Student: What is the target, and where does the binder sit?

Tutor: It is a DNA polymerase III delta N-terminal domain-containing protein from the Microgenomates group. The starting design, a 75-residue minibinder, lies against a largely helical site, mainly using its second and third helices. Every structure and outcome we discuss is a computed prediction, unverified by measurement.

Student: The target sequence is: MLYIFHGDDLFHSREAHQNFLDQLKDKEIMRQESKDFNFDKLNLFVNSPSLFQNARVLALYNPFSLTKGQLEKLSSLIKENQYVDTIIWQDRPLRQNEISLFGSAKVQKFPLDKKLFSCLNSLKPRNHRSFAEIYLKVVKQEPFELVFFWFKNRLRQNLSSFSPFPPEKLKLCYLSLIDLDYQIKTGTLVETKENALLNLLFNLMS

The starting binder is: MRTFKEILESLPPDPISRQPAIEKFIDEFAAELKNLSLEEIRKMRKGLAEEALNAPSSDIEKIVEKHIKKYGKKK

Modelled complex:
Amino acid sequence: MLYIFHGDDLFHSREAHQNFLDQLKDKEIMRQESKDFNFDKLNLFVNSPSLFQNARVLALYNPFSLTKGQLEKLSSLIKENQYVDTIIWQDRPLRQNEISLFGSAKVQKFPLDKKLFSCLNSLKPRNHRSFAEIYLKVVKQEPFELVFFWFKNRLRQNLSSFSPFPPEKLKLCYLSLIDLDYQIKTGTLVETKENALLNLLFNLMS
Amino acid sequence: MRTFKEILESLPPDPISRQPAIEKFIDEFAAELKNLSLEEIRKMRKGLAEEALNAPSSDIEKIVEKHIKKYGKKK
Repeated sequence: MLYIFHGDDLFHSREAHQNFLDQLKDKEIMRQESKDFNFDKLNLFVNSPSLFQNARVLALYNPFSLTKGQLEKLSSLIKENQYVDTIIWQDRPLRQNEISLFGSAKVQKFPLDKKLFSCLNSLKPRNHRSFAEIYLKVVKQEPFELVFFWFKNRLRQNLSSFSPFPPEKLKLCYLSLIDLDYQIKTGTLVETKENALLNLLFNLMS
Repeated sequence: MRTFKEILESLPPDPISRQPAIEKFIDEFAAELKNLSLEEIRKMRKGLAEEALNAPSSDIEKIVEKHIKKYGKKK
């Protein structure tokens, strides 16, 4: 059986994919990512003798980063060996022609709300009012863990690339997010997690 | 205790997963340190996160070992 997890919501897609694999931990699982792709290993794994046809699982990460020729080879291999469960995880939304390349599949899409991206993009110096307006709506509509994951990710990206924030201020804010994460996990936070995050981001924007 | 490589391989192999893998490794290591106060663990987490922020993946275990020696001998 073929299963596909894809979309922009990497937080939920990663969680769903990992939970699915955890239910299969008693099976033989081969994992391959596009940068280390080895068709000889794949072919050997799917064609190996087995007492039970559903005892093997193939987990492929970001296969749509492969060349078109490699994708066509992969599609043929999967279609010829449908008794091996194959799980695809892709870090972006797939188009219908990409999904249909592999034939019949159980597909789960993880879209990310455009309002959350607007909130992330409003994080810039001296933009407190506009940011807060969007932020307060987003934390009511989205799970906090998702919102927090994306702010940690945005600050990491800014630290490794161009940012409108001074580098030292950005680093201090990021480290404060790491500390906030621990305070949330241990239940030692004395304010709401939504307010604590807002206050840290306000200080960054000051 | 799992190695950093083992934790990283348990997660999707994308650039976004590296920092969660570092955080998970630090959390599992901190759970092995029975004598540390909550404040010391918070300080260790921040220190490891800061030092690991731009470090190559091959250096992460050495960075953790450095902090183990600093905090793991407290009595």

If we change binder Ile22 to Met, should we expect an improvement?

Tutor: No, expect a steep decline. The model can no longer place the binder reliably. Ile22, in helix 2, has no steady target contact, so the contacts don't explain this.

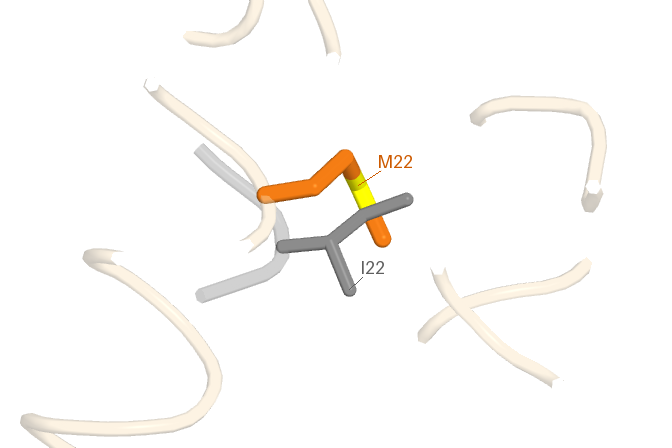
Binder Ile22 to Met, with the old side chain gray and the new one orange; target residues, blue elsewhere, are too distant to draw. Throughout, dashed lines are the polar contacts of just the one model drawn; only those that persist from model to model count as bonds in the text.

Student: Does a candidate with Lys46 to Leu and Ile60 to Leu bind better than the start?

Tutor: Yes, predicted binding improves, and both replacements stay. In helix 3, Lys46 rests against target Asp179, while Leu46 also reaches target Leu175 and Ile178, plausibly a better hydrophobic match. Position 60, in helix 4, stays off the interface, but neither replacement is tested alone.

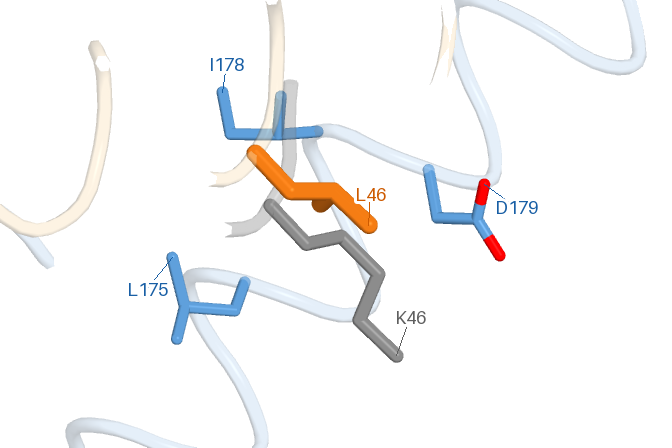
Binder Lys46 to Leu, with target Leu175, Ile178 and Asp179.

Student: Is that binder improved by Pro20 to Gln?

Tutor: It appears so, and we keep it. In helix 2, Pro20 leans on target Arg14, whereas glutamine hydrogen-bonds to it. Binder Asp14 and Ser17 gain a salt bridge and a hydrogen bond to the same arginine, so this polar network may outweigh a few contacts lost elsewhere.

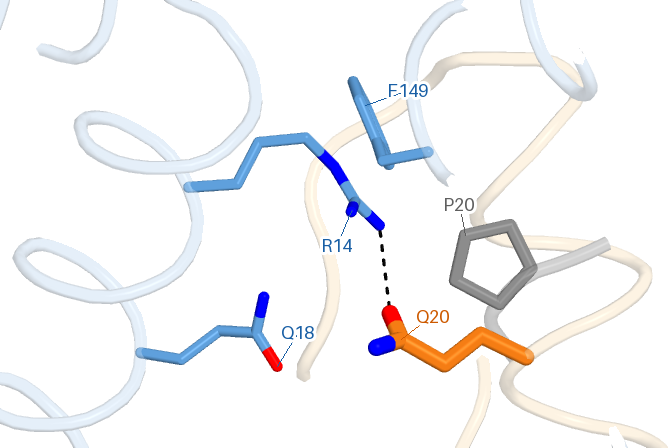
Binder Pro20 to Gln, with target Arg14, Gln18 and Phe149.

Student: Should we expect gains from Glu23 to Gln, Arg45 to Asn, Leu46 to Arg and Glu50 to Asp?

Tutor: No, expect a large decline, with no dependable placement. Beforehand, binder Arg45 lies against target Tyr182, Leu46 against target Ile178, and Glu50 forms a salt bridge with target Lys171. Shortened or newly charged side chains may disrupt this face of helix 3.

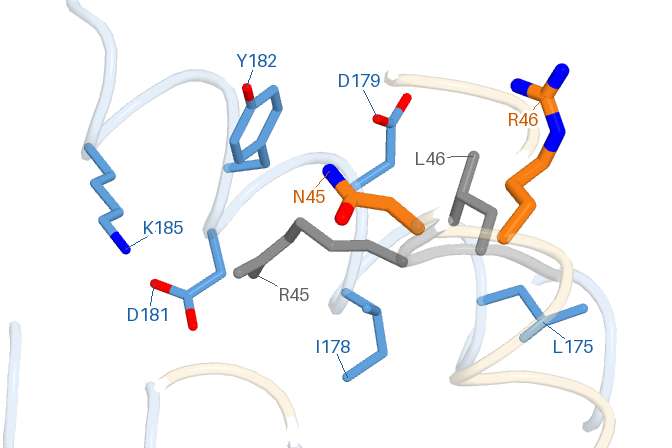
Binder Arg45 to Asn and Leu46 to Arg, with target Ile178, Asp179 and Tyr182.

Student: Compared with the best design so far, do Leu11 to Tyr, Glu23 to Asn, Arg42 to Tyr and Glu50 to Trp improve binding?

Tutor: No, predicted binding falls sharply, and the arrangement becomes uncertain. Binder Arg42 and Glu50 form salt bridges with target Asp179 and Lys171, which neutral aromatic rings cannot reproduce. That may contribute, though no single cause is isolated.

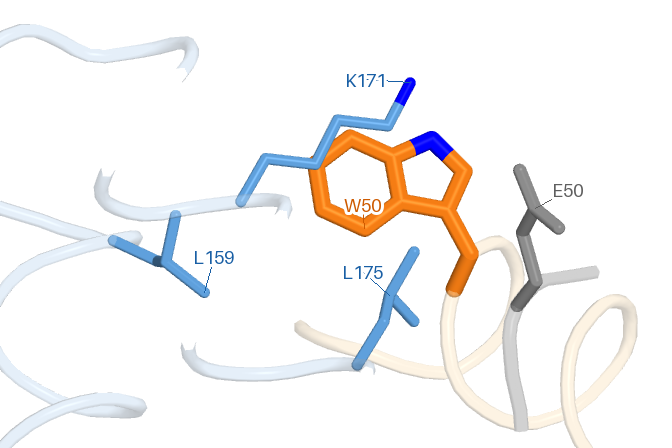
Binder Glu50 to Trp, with target Leu159, Lys171 and Leu175.

Student: Is the binder improved by Glu9 to Asp, Pro13 to Gly, Gln19 to Tyr and Gln20 to Phe?

Tutor: It appears not; modelled binding is much worse. The binder's loop residue Pro13 nestles against target Glu33, Tyr61 and Trp89, while glycine only grazes Glu33. Phe20 trades the hydrogen bond to target Arg14 for packing, Tyr19 moves from target Ile178 to Arg156, and Asp9 keeps a backbone hydrogen bond to target Arg31. A looser loop and the lost hydrogen bond could both matter.

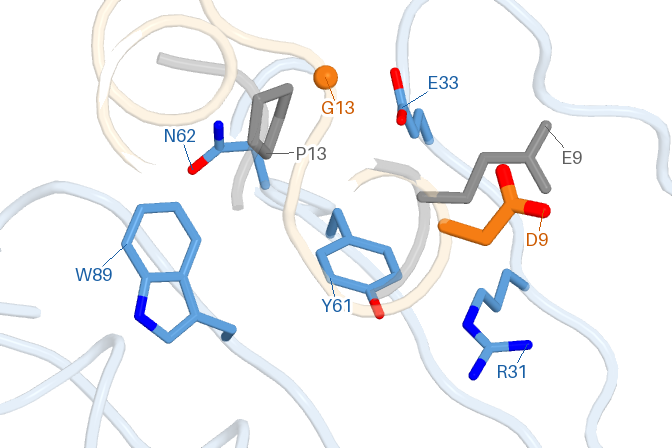
Binder Pro13 to Gly and Glu9 to Asp, with target Arg31, Glu33, Tyr61 and Trp89.

Student: If we introduce Gln20 to Pro, Glu39 to Asp, Leu46 to Lys and Ala49 to Gly, should it improve?

Tutor: No, expect a large decline, with no convincing bound arrangement. This removes binder Gln20's hydrogen bond to target Arg14 and Leu46's hydrophobic contact with target Ile178. Glycine may also destabilize helix 3. Binder Glu39 has no steady contact to lose.

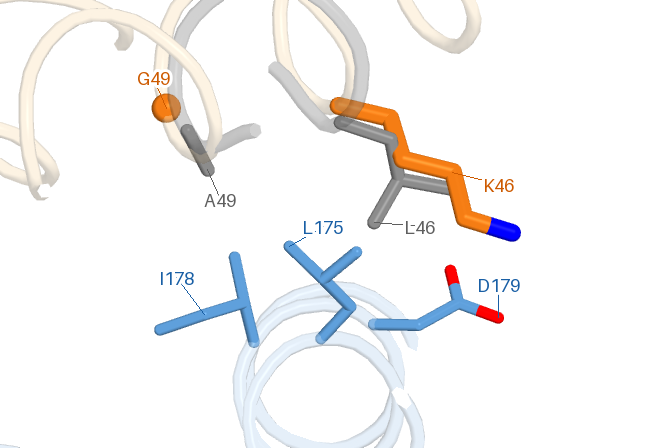
Binder Leu46 to Lys and Ala49 to Gly, with target Leu175, Ile178 and Asp179.

Student: Does the candidate with Pro15 to Tyr and Ile16 to Val bind better than the best design so far?

Tutor: No, predicted binding is far worse, and its position is unresolved. Early in helix 2, Pro15 touches target Arg156, and Ile16 touches target Phe149, Lys152 and Asn153. Either the added bulk or the shorter side chain could upset that fit.

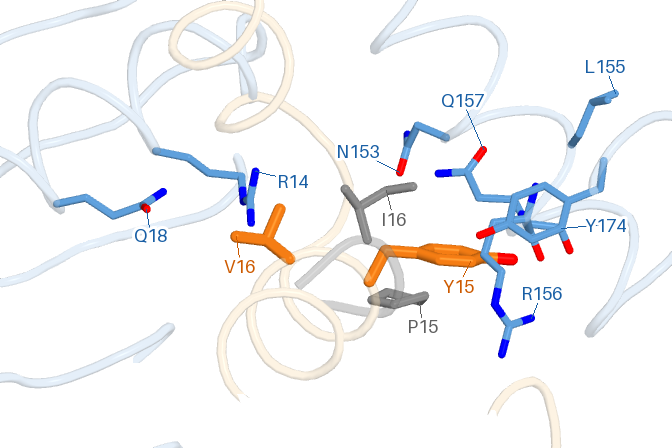
Binder Pro15 to Tyr and Ile16 to Val, with target Asn153, Arg156 and Gln157.

Student: Is it improved by Pro15 to Tyr with Gln19 to Leu?

Tutor: It appears not; computed binding again drops steeply, without a reliable placement. Binder Gln19 ordinarily rests on target Ile178. Suspicion falls on Tyr15, shared with the previous candidate, but neither pair isolates it.

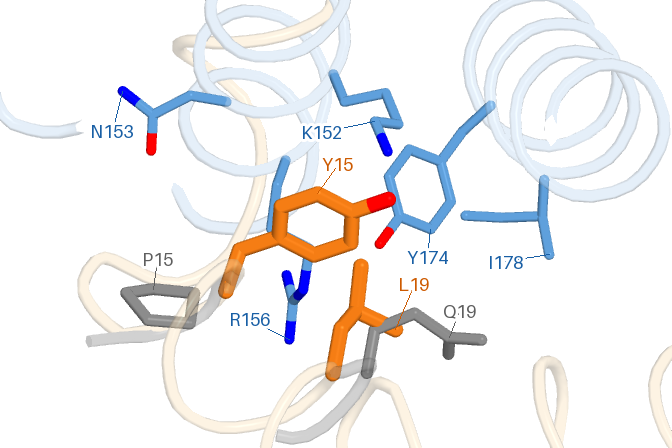
Binder Pro15 to Tyr and Gln19 to Leu, with target Arg156, Tyr174 and Ile178.

Student: Should we expect improvement from Leu11 to Tyr, Gln19 to Leu, Ala49 to Val and Val64 to Ala?

Tutor: Yes, improvement is expected, and all four carry forward. Binder Leu19 now meets target Arg156 and Leu159. Where Ala49 only brushes target Leu175 and Ile178, valine packs against both and Tyr174. Fuller hydrophobic packing is a plausible reason, though credit is shared with binder Tyr11 and Ala64, which lack steady contacts. The binder also shifts: its Ile16 and Gln20 settle on target Arg156, and its Asp14 loses the salt bridge to target Arg14.

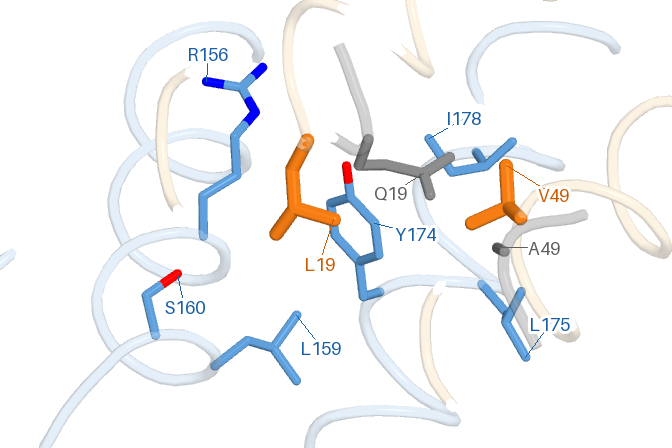
Binder Gln19 to Leu and Ala49 to Val, with target Arg156, Leu159, Tyr174, Leu175 and Ile178.

Student: Against that design, do Leu19 to Gln, Gln20 to Pro, Leu46 to Lys and Glu50 to Asp improve binding?

Tutor: No, predicted binding declines greatly, and no trustworthy complex emerges. Leucines covering target Leu159 and Ile178 become polar, probably a poor match. The other replacements may disturb packing on target Arg156 and Leu175.

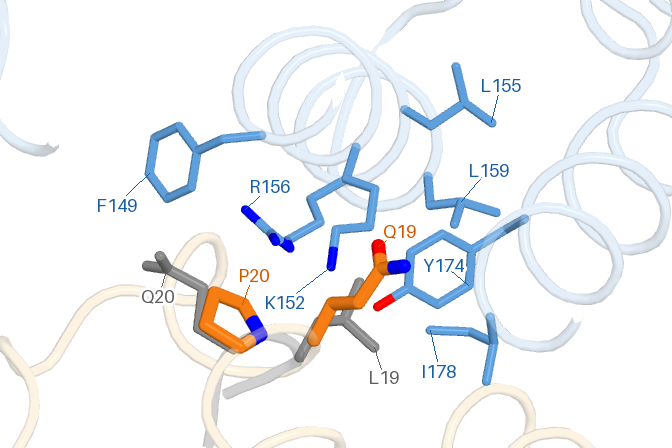
Binder Leu19 to Gln and Gln20 to Pro, with target Arg156, Leu159 and Tyr174.

Student: Is the binder improved by Ile16 to Val alone?

Tutor: It appears not; the prediction hardly changes, so Ile16 stays. Both side chains contact target Arg156 and Gln157, suggesting that isoleucine's extra carbon adds little.

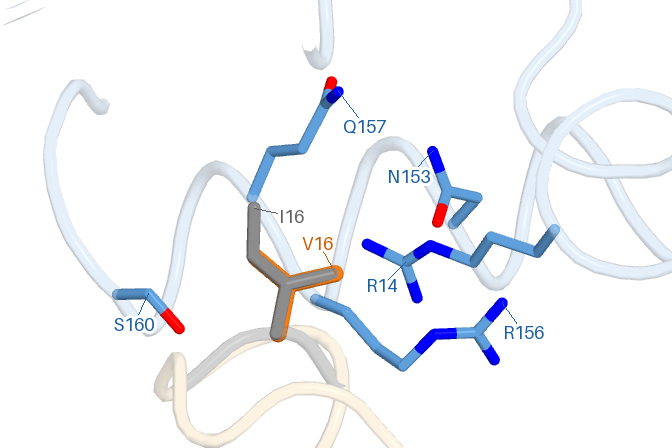
Binder Ile16 to Val, with target Arg156, Gln157 and Ser160.

Student: If we introduce only Pro15 to Tyr, should we expect an improvement?

Tutor: No, expect a severe decline. Binder Pro15 now sits against target Ser160, and with tyrosine the model finds no secure placement. The large ring may crowd the target, or proline's rigidity may help start helix 2.

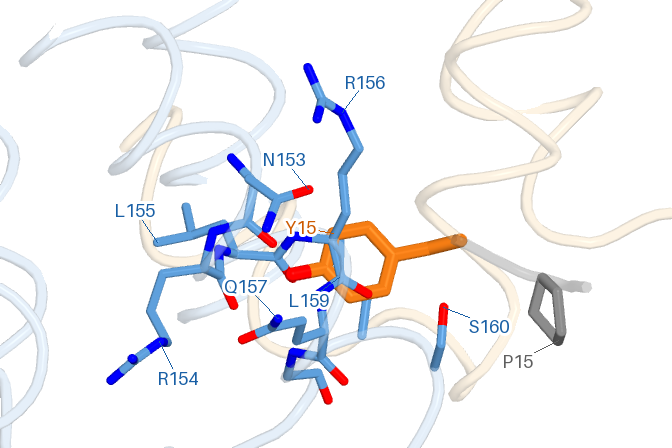
Binder Pro15 to Tyr, with target Arg156, Gln157 and Ser160.

Student: Does the His67 to Phe candidate bind better than the best design so far?

Tutor: No, predicted binding is on a par, so His67 stays. Neither ring at this helix 4 position makes steady target contact, which probably explains the tie.

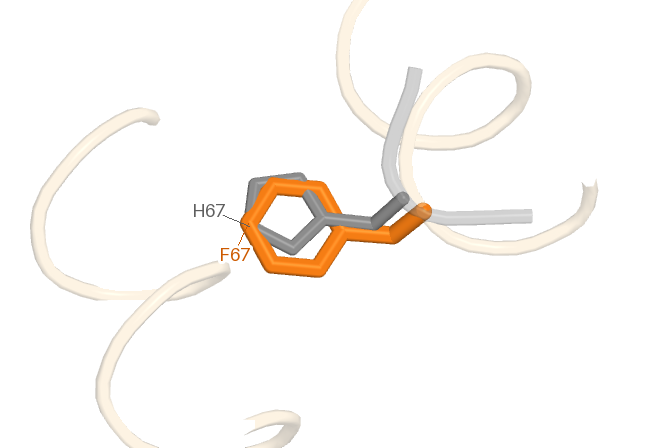
Binder His67 to Phe, with no target residue near enough to draw.

Student: Is the current binder improved by Pro15 to Tyr together with Ile16 to Val?

Tutor: It appears not; modelled binding is far worse. The packing on target Arg156, Gln157 and Ser160 gives way to an uncertain arrangement. Since valine alone is tolerated and tyrosine alone is not, Tyr15 is the likely cause.

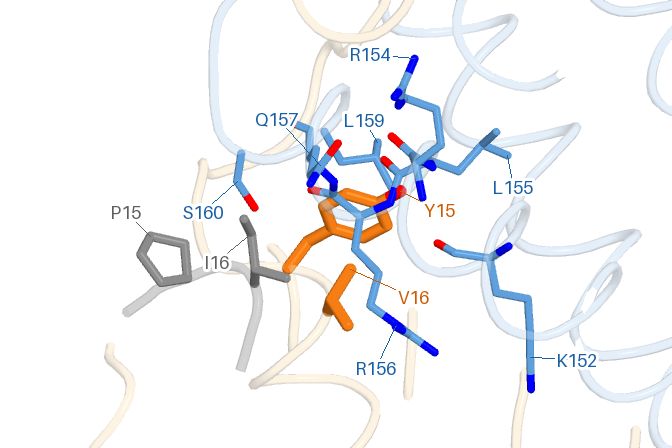
Binder Pro15 to Tyr and Ile16 to Val, with target Arg156, Gln157 and Ser160.

Student: Which design is best overall?

Tutor: The one carrying Leu11 to Tyr, Gln19 to Leu, Pro20 to Gln, Lys46 to Leu, Ala49 to Val, Ile60 to Leu and Val64 to Ala. It is predicted to be far better than the start, with a confidently modelled interface.

Its sequence is: MRTFKEILESYPPDPISRLQAIEKFIDEFAAELKNLSLEEIRKMRLGLVEEALNAPSSDLEKIAEKHIKKYGKKK

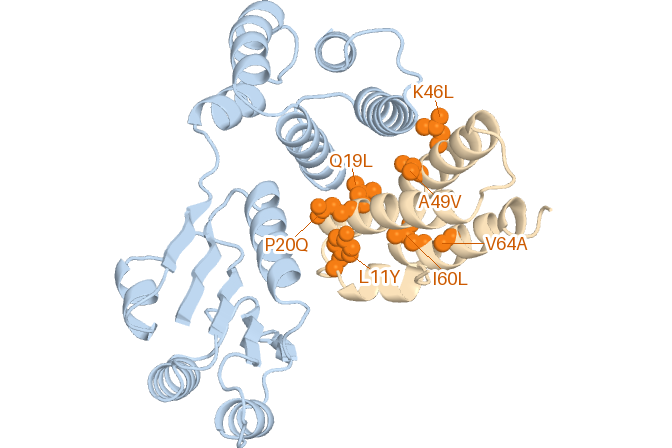
The final complex, with the target pale blue, the binder pale orange and side chains that differ from the start as orange spheres.

Student: So what does this target want from a binder?

Tutor: The predictions favor aliphatic side chains over target Leu159, Tyr174, Leu175 and Ile178, supplied by binder Leu19, Leu46, Val49 and Leu53, though none is tested alone. Early in helix 2, they favor proline at 15, isoleucine or valine at 16, and glutamine over proline at 20.

Complementary charges surround that patch: binder Glu23 pairs with target Lys152 and Arg156, Asp27 with target Lys185, Arg42 with target Asp179, and Arg45 with target Asp181. Binder Ile41, Arg42 and Arg45 also pack around target Tyr182.

The predictions argue against binder Tyr15 or Met22, and against combinations that make the interface leucines polar or strip helix 3 of its salt bridges.